The starting design was a nanobody directed at a heavy metal translocating P-type ATPase from Gloeothece, possibly a single domain of it. All structures and binding effects described here were computed, not measured.

Target: MEYDVVHQVPGRVRYRIPQLAHDPELVENLQFLLGREEYVTEVRIKPFASSLVVSYQTESLSAEKVQTQLENLFKIADLVFPKEVQKKP

Starting design: QVQLQESGGGLVQAGGSLRLSCAASGSLTDNNLVGWYRQAPGKQREFVAISYIDLLVYAGSVKGRFTISRDNAKNTVYLQMNSLEPEDTAVYYCNVQEGRTDYWGQGTQVTVSA

Predicted starting complex, target first:
Amino acid sequence: MEYDVVHQVPGRVRYRIPQLAHDPELVENLQFLLGREEYVTEVRIKPFASSLVVSYQTESLSAEKVQTQLENLFKIADLVFPKEVQKKP
Amino acid sequence: QVQLQESGGGLVQAGGSLRLSCAASGSLTDNNLVGWYRQAPGKQREFVAISYIDLLVYAGSVKGRFTISRDNAKNTVYLQMNSLEPEDTAVYYCNVQEGRTDYWGQGTQVTVSA
């Protein structure tokens, strides 16, 4: 899926993701996957504005590492429905 | 730069099992997104399984039959394929992501006969 960083400050990043506007399963998957991450403190999605805002802890991870991890989760969210995601035992 | 080499493919009867291996030339950590994809003749490459940190994700068609695993000390990713069906016939590709860069192997053929 396509995404762009629109705005970024320490602890908060806004993505523009056009697919959000027409893929409610992607919205569900993102809310589920991001909500499980300990470093993520808030997720706000406005699907019809193609907007995802993620607030995150800055204490243990650099902004670059957070961005890489978020983008890996975007790839997973685009592949599968939330029911199919399993936690490793 | 990471190089990937798949092995373990072959011909197997329906109901059988195969284990695929993917050797990586670089170091693997849990922060590398690793996965298996497959491509049947005349079709687009499709997702099979992904491992990322504590997440395991499977395509619905293989869930319960296939298991992805990895041994980071050996820089190797595995796909255990049980209860194989003719519809599983495809070239299977290993994928490793490092940052924003995708690395792919050359693929290994799996053929499941009725």

Numbering runs sequentially along each chain, without an antibody scheme. The nanobody's Leu33 (CDR1), Phe47 (framework), Ile50 and Tyr52 (CDR2) covered the target's Asn72, Leu73, Ile76 and Leu79. Its Asp54 (CDR2), Arg100 and Asp102 (CDR3) formed salt bridges with target Arg36, Glu71 and Lys75, respectively. This design was the first baseline, and all mutations below are in the nanobody.

## Round 1

Y52A and L55D altered two CDR2 residues: Tyr52 lay against target Asn72, Leu73 and Ile76, and Leu55 against the target's Leu33. The variant was expected to be a weaker binder and was dropped. It had no reliable pose; losing two hydrophobic side chains probably left this surface poorly covered.

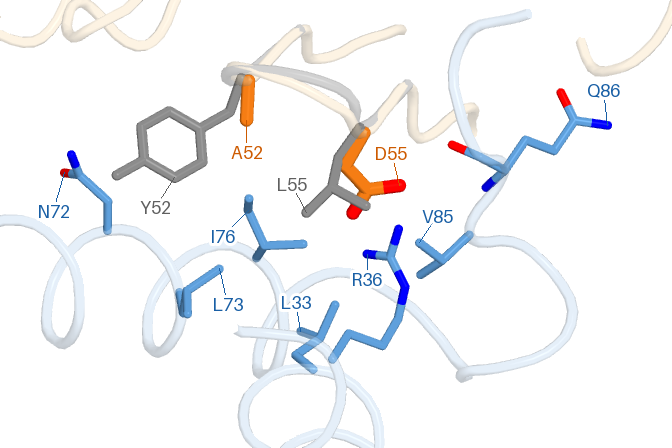
L55D and Y52A overlaid on the baseline pose, with old side chains gray, new ones orange and target residues, including Leu33 and Ile76, blue. Dashes in these pictures mark polar contacts in a single prediction; some don't hold up in repeat predictions, and the text doesn't count them.

## Round 2

I53R replaced a CDR2 isoleucine that only grazed target Lys88. The result was expected to be a stronger binder and became the baseline. Arg53 formed a salt bridge with target Glu37 and a hydrogen bond to Gln69, suggesting that a long, positive side chain reached partners that isoleucine could not use.

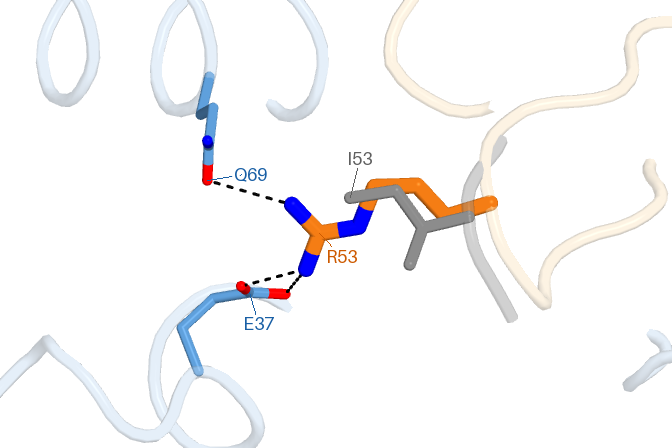
I53R with target Glu37 and Gln69.

## Round 3

N31Y, L33F and D54S came together. Asn31 (CDR1) had a backbone hydrogen bond to target Asn72, Leu33 touched Asn72, Lys75 and Ile76, and Asp54 paired with Arg36. Expected to be a much weaker binder, the variant was discarded. No dependable pose emerged; crowding by the rings or loss of the salt bridge could be responsible.

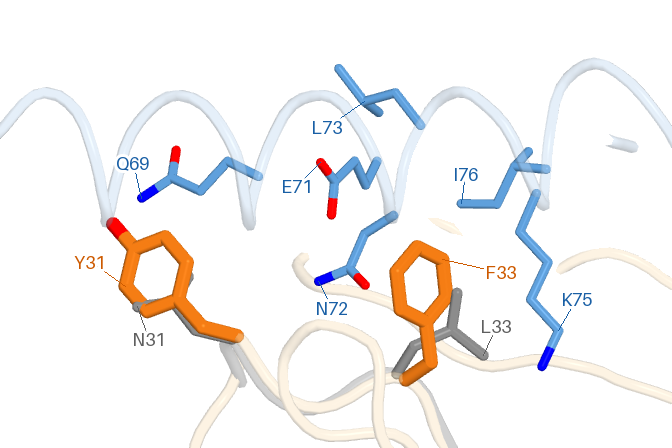
L33F and N31Y on the baseline pose, near target Asn72, Lys75 and Ile76.

## Round 4

S51D changed a CDR2 residue without steady target contact, while R53H and R100V replaced the arginines paired with target Glu37 and Glu71. The baseline stayed, as this was expected to be a far weaker binder. Its placement was uncertain, plausibly because two positive charges had gone from beside target glutamates.

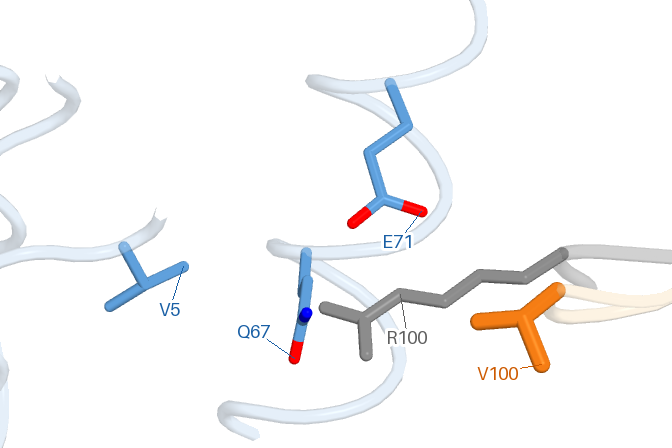
R100V with target Gln67 and Glu71.

## Round 5

I50P and S51L altered neighbors in CDR2. Ile50 rested on target Ile76 and Leu79, whereas Ser51 had no consistent partner. The pair was expected to give a much weaker binder and was not kept. The complex could not be modelled confidently; proline may have distorted the strand as well as removing hydrophobic contact.

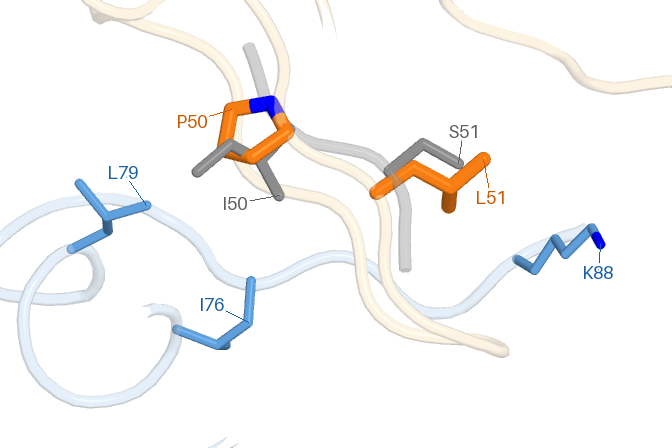
I50P and S51L near target Ile76 and Leu79.

## Round 6

N31D, L56I and Q97V touched all three CDRs. Asn31 had its backbone hydrogen bond to target Asn72, Leu56 brushed Gln86, and Gln97 hydrogen-bonded to Lys75. Together they were expected to make a stronger binder, and all were carried forward. Ile56 made a backbone-to-backbone hydrogen bond with target Gln86 and leaned on Lys88, while Asp31 and Val97 made only light contact. The starting Leu56 had shown the same interactions, so the contacts did not clearly explain the gain.

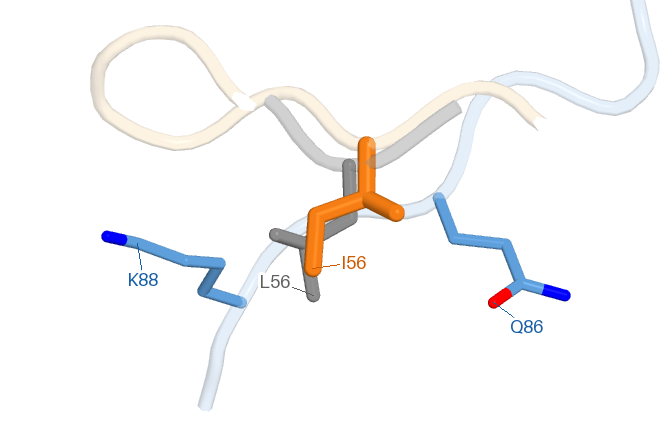
L56I with target Gln86 and Lys88.

## Round 7

R100P and D102F replaced two charges in CDR3. Arg100 engaged target Gln67 and Glu71, and Asp102 paired with Lys75. This variant was set aside, as it was expected to be a far weaker binder. It lacked a trustworthy pose, probably reflecting the loss of both salt bridges or a loop bent by proline.

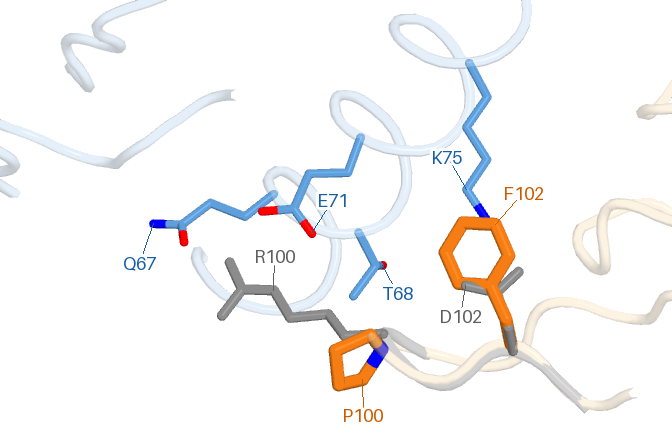
R100P and D102F on the baseline pose, near target Glu71 and Lys75.

## Round 8

Y52L and V57L put two leucines into CDR2, where Tyr52 covered target Asn72, Leu73 and Ile76, and Val57 touched Val85. The baseline moved to this variant, which was expected to be a stronger binder. Leu52 kept only target Ile76, but Leu57 reached Phe81 and the nanobody's Leu55 settled against Arg36. The new packing may have outweighed the lost ring.

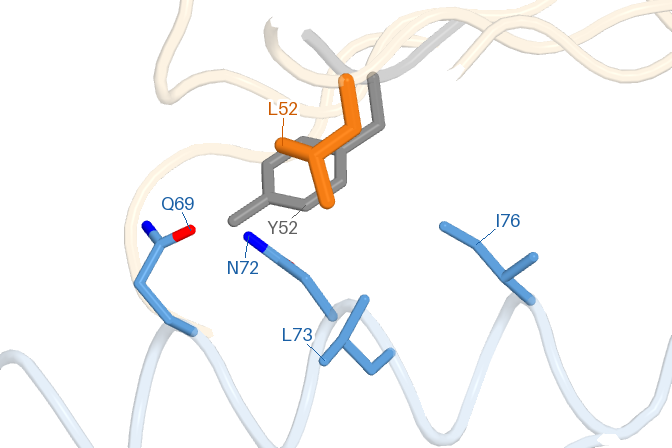
Y52L with target Asn72, Leu73 and Ile76.

## Round 9

D31N and L52Y restored two starting residues, alongside R53K. Asp31 had by then paired with target Lys65, Leu52 touched Ile76, and Arg53 engaged Glu37 and Gln69. The combination was expected to be a stronger binder and was adopted. Tyr52 regained target Asn72 and Leu73, Lys53 kept both of arginine's partners, and Asn31 merely grazed Asn72. Framework Lys63 also met target Pro82. Broader coverage by tyrosine may have helped, though no mutation was tested alone.

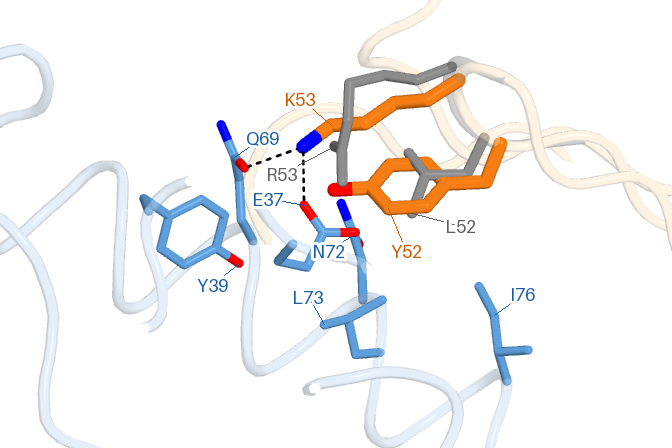
L52Y and R53K with target Glu37, Gln69, Asn72, Leu73 and Ile76.

## Round 10

N31F and L33Y placed rings in CDR1, where Asn31 skimmed target Asn72 and Leu33 sat against Asn72, Lys75 and Ile76. The design was expected to be a much weaker binder, leaving the baseline unchanged. As in round 3, no convincing pose was found, suggesting too little room for two aromatics against this helix.

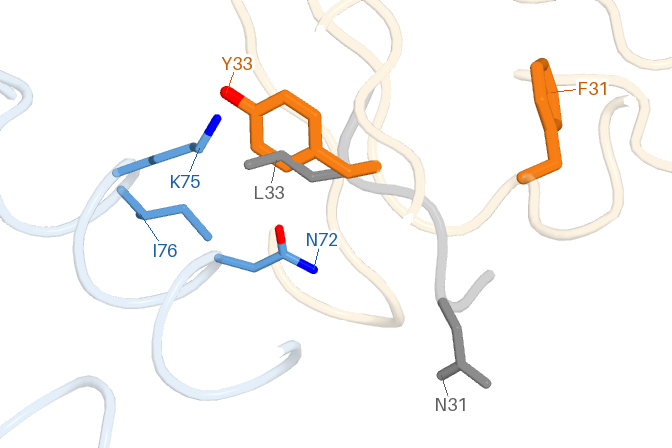
L33Y and N31F on the baseline pose, near target Asn72, Lys75 and Ile76.

## Round 11

K53E, L55I and L57A all fell in CDR2. Lys53 engaged target Glu37 and Gln69, Leu55 lay on Arg36 and Ile76, and Leu57 on Phe81. The three were expected to yield a far weaker binder and were abandoned. Glu53 gained a backbone hydrogen bond to target Lys88 but sat close to the like-charged Glu37. Ile55 shifted to target Val85 and Ala57 to Val80. Repulsion and displaced packing probably both contributed.

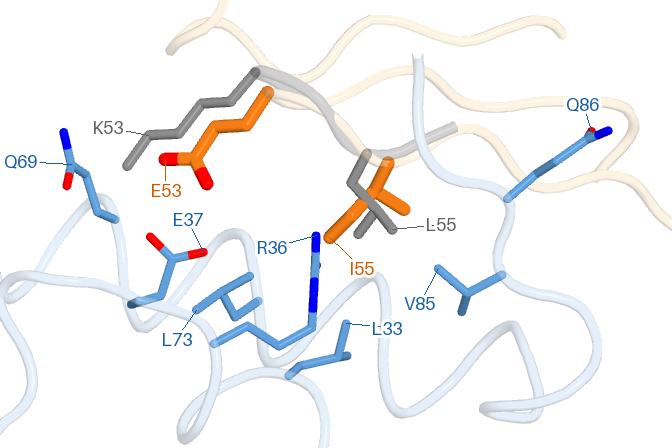
L55I and K53E with target Arg36, Glu37 and Val85.

## Round 12

L33V and L57F resized two leucines, the first touching target Asn72, Lys75 and Ile76, the second Phe81. This variant was expected to be a much weaker binder and went no further. Val33 lost target Lys75, while Phe57 touched both Ile76 and Phe81. New backbone hydrogen bonds appeared elsewhere, but the nanobody's Ile50 and Leu55 left target Ile76, and Lys53 lost Gln69. The size changes may have shifted the whole interface.

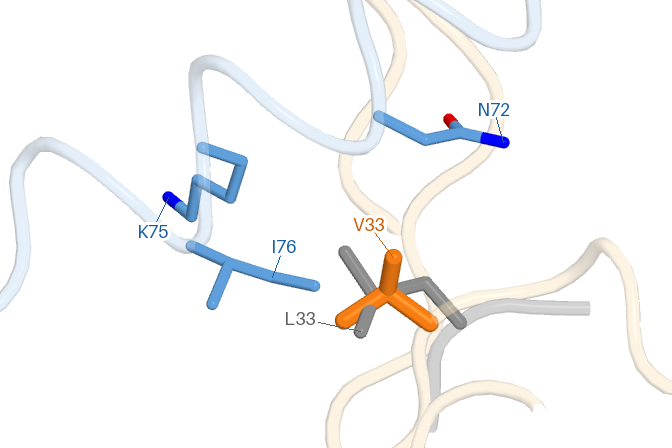
L33V with target Asn72, Lys75 and Ile76.

## Round 13

Y52D, D54G and R100H replaced the tyrosine over target Asn72, Leu73 and Ile76 and the partners of Arg36 and Glu71. A far weaker binder was expected, so the baseline held. The pose was unresolved, probably because hydrophobic cover and two charge pairs went at once.

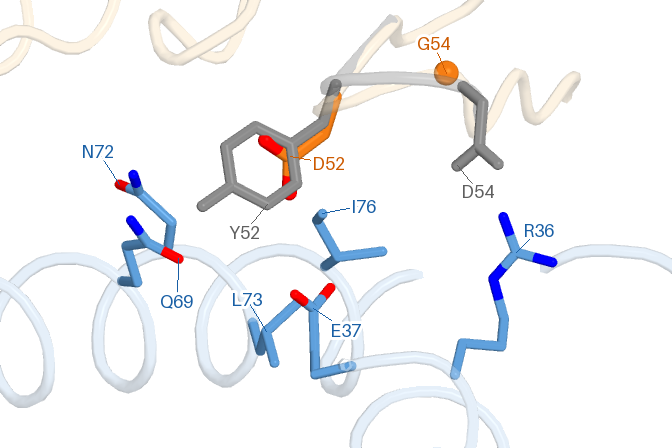
Y52D and D54G on the baseline pose, near target Arg36, Leu73 and Ile76.

## Round 14

K53Q, L55Y and R100E changed the lysine paired with target Glu37, the leucine on Arg36 and Ile76, and the arginine paired with Glu71. The resulting design, expected to be a much weaker binder, was not retained. Tyr55 packed widely and hydrogen-bonded to target Glu37, but Gln53 only brushed Gln69 and Glu100 faced the negative Glu71. Asp54 also lost target Arg36, and Leu57 left Phe81. Extra packing apparently could not offset three lost salt bridges.

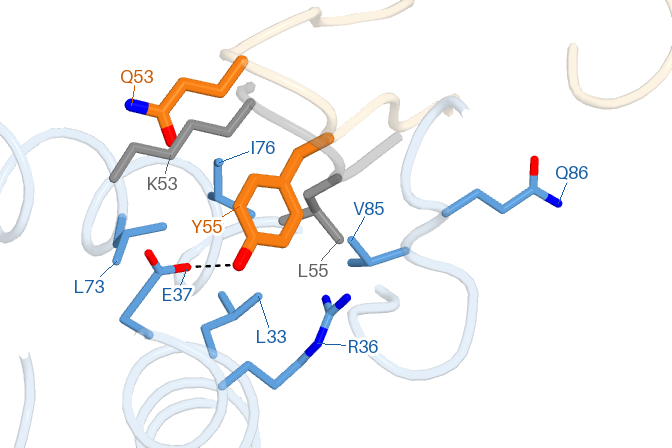
L55Y and K53Q with target Leu33, Arg36, Glu37 and Ile76.

## Round 15

N31Q lengthened a side chain in faint contact with target Asn72. It was expected to be about as strong a binder as the baseline, which remained in place. Gln31 hydrogen-bonded to target Gln69, but an exposed bond may gain little over bonding to water.

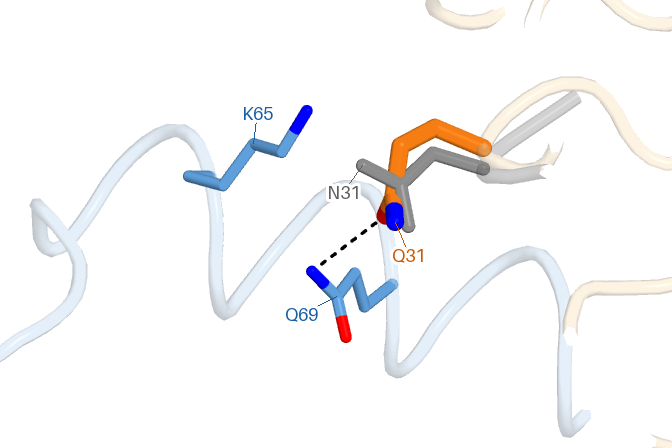
N31Q with target Lys65 and Gln69.

## Round 16

D54S and D102G removed the aspartates paired with target Arg36 and Lys75. The double mutant was expected to be a far weaker binder and was dropped. It had no well-defined pose, suggesting that at least one of these salt bridges helped orient the nanobody.

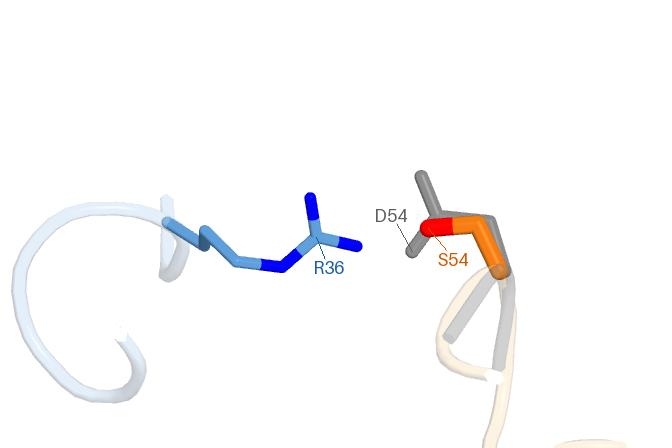
D54S on the baseline pose, beside target Arg36.

## Final design

The round 9 design was the best overall. It differed from the start by I53K, L56I, V57L and Q97V, had a confidently modelled interface, and was expected to be a much stronger binder.

Final sequence: QVQLQESGGGLVQAGGSLRLSCAASGSLTDNNLVGWYRQAPGKQREFVAISYKDLILYAGSVKGRFTISRDNAKNTVYLQMNSLEPEDTAVYYCNVVEGRTDYWGQGTQVTVSA

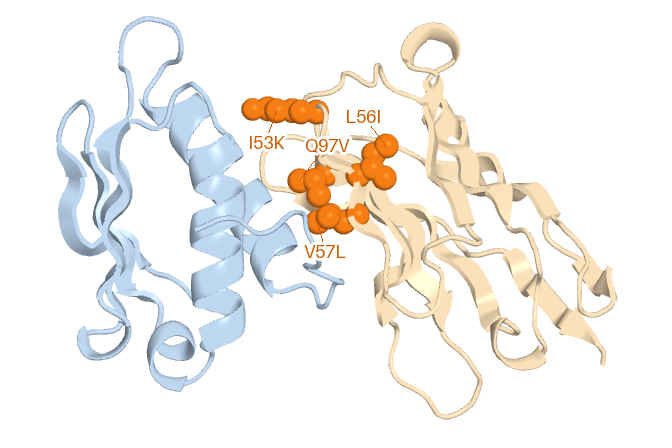
The final complex, with the target pale blue, the nanobody pale orange and side chains that differ from the start as orange spheres.

The predictions favored hydrophobic cover over target Ile76, Leu79 and Phe81, supplied by the nanobody's Leu33, Phe47, Ile50, Tyr52, Leu55 and Leu57. Leucine was also tolerated at position 52. Around that patch they favored matched charges: lysine or arginine at 53 for target Glu37, Arg100 for Glu71, Asp54 for Arg36 and Asp102 for Lys75. Nanobody position 31 accepted several polar residues.

They disfavored removing those charges, placing acids beside the target's glutamates, pairing aromatics at 31 and 33, putting proline at 50 or 100, and substituting the leucines at 33, 55 and 57. These warnings came from combined mutations, so each residue's share remained uncertain.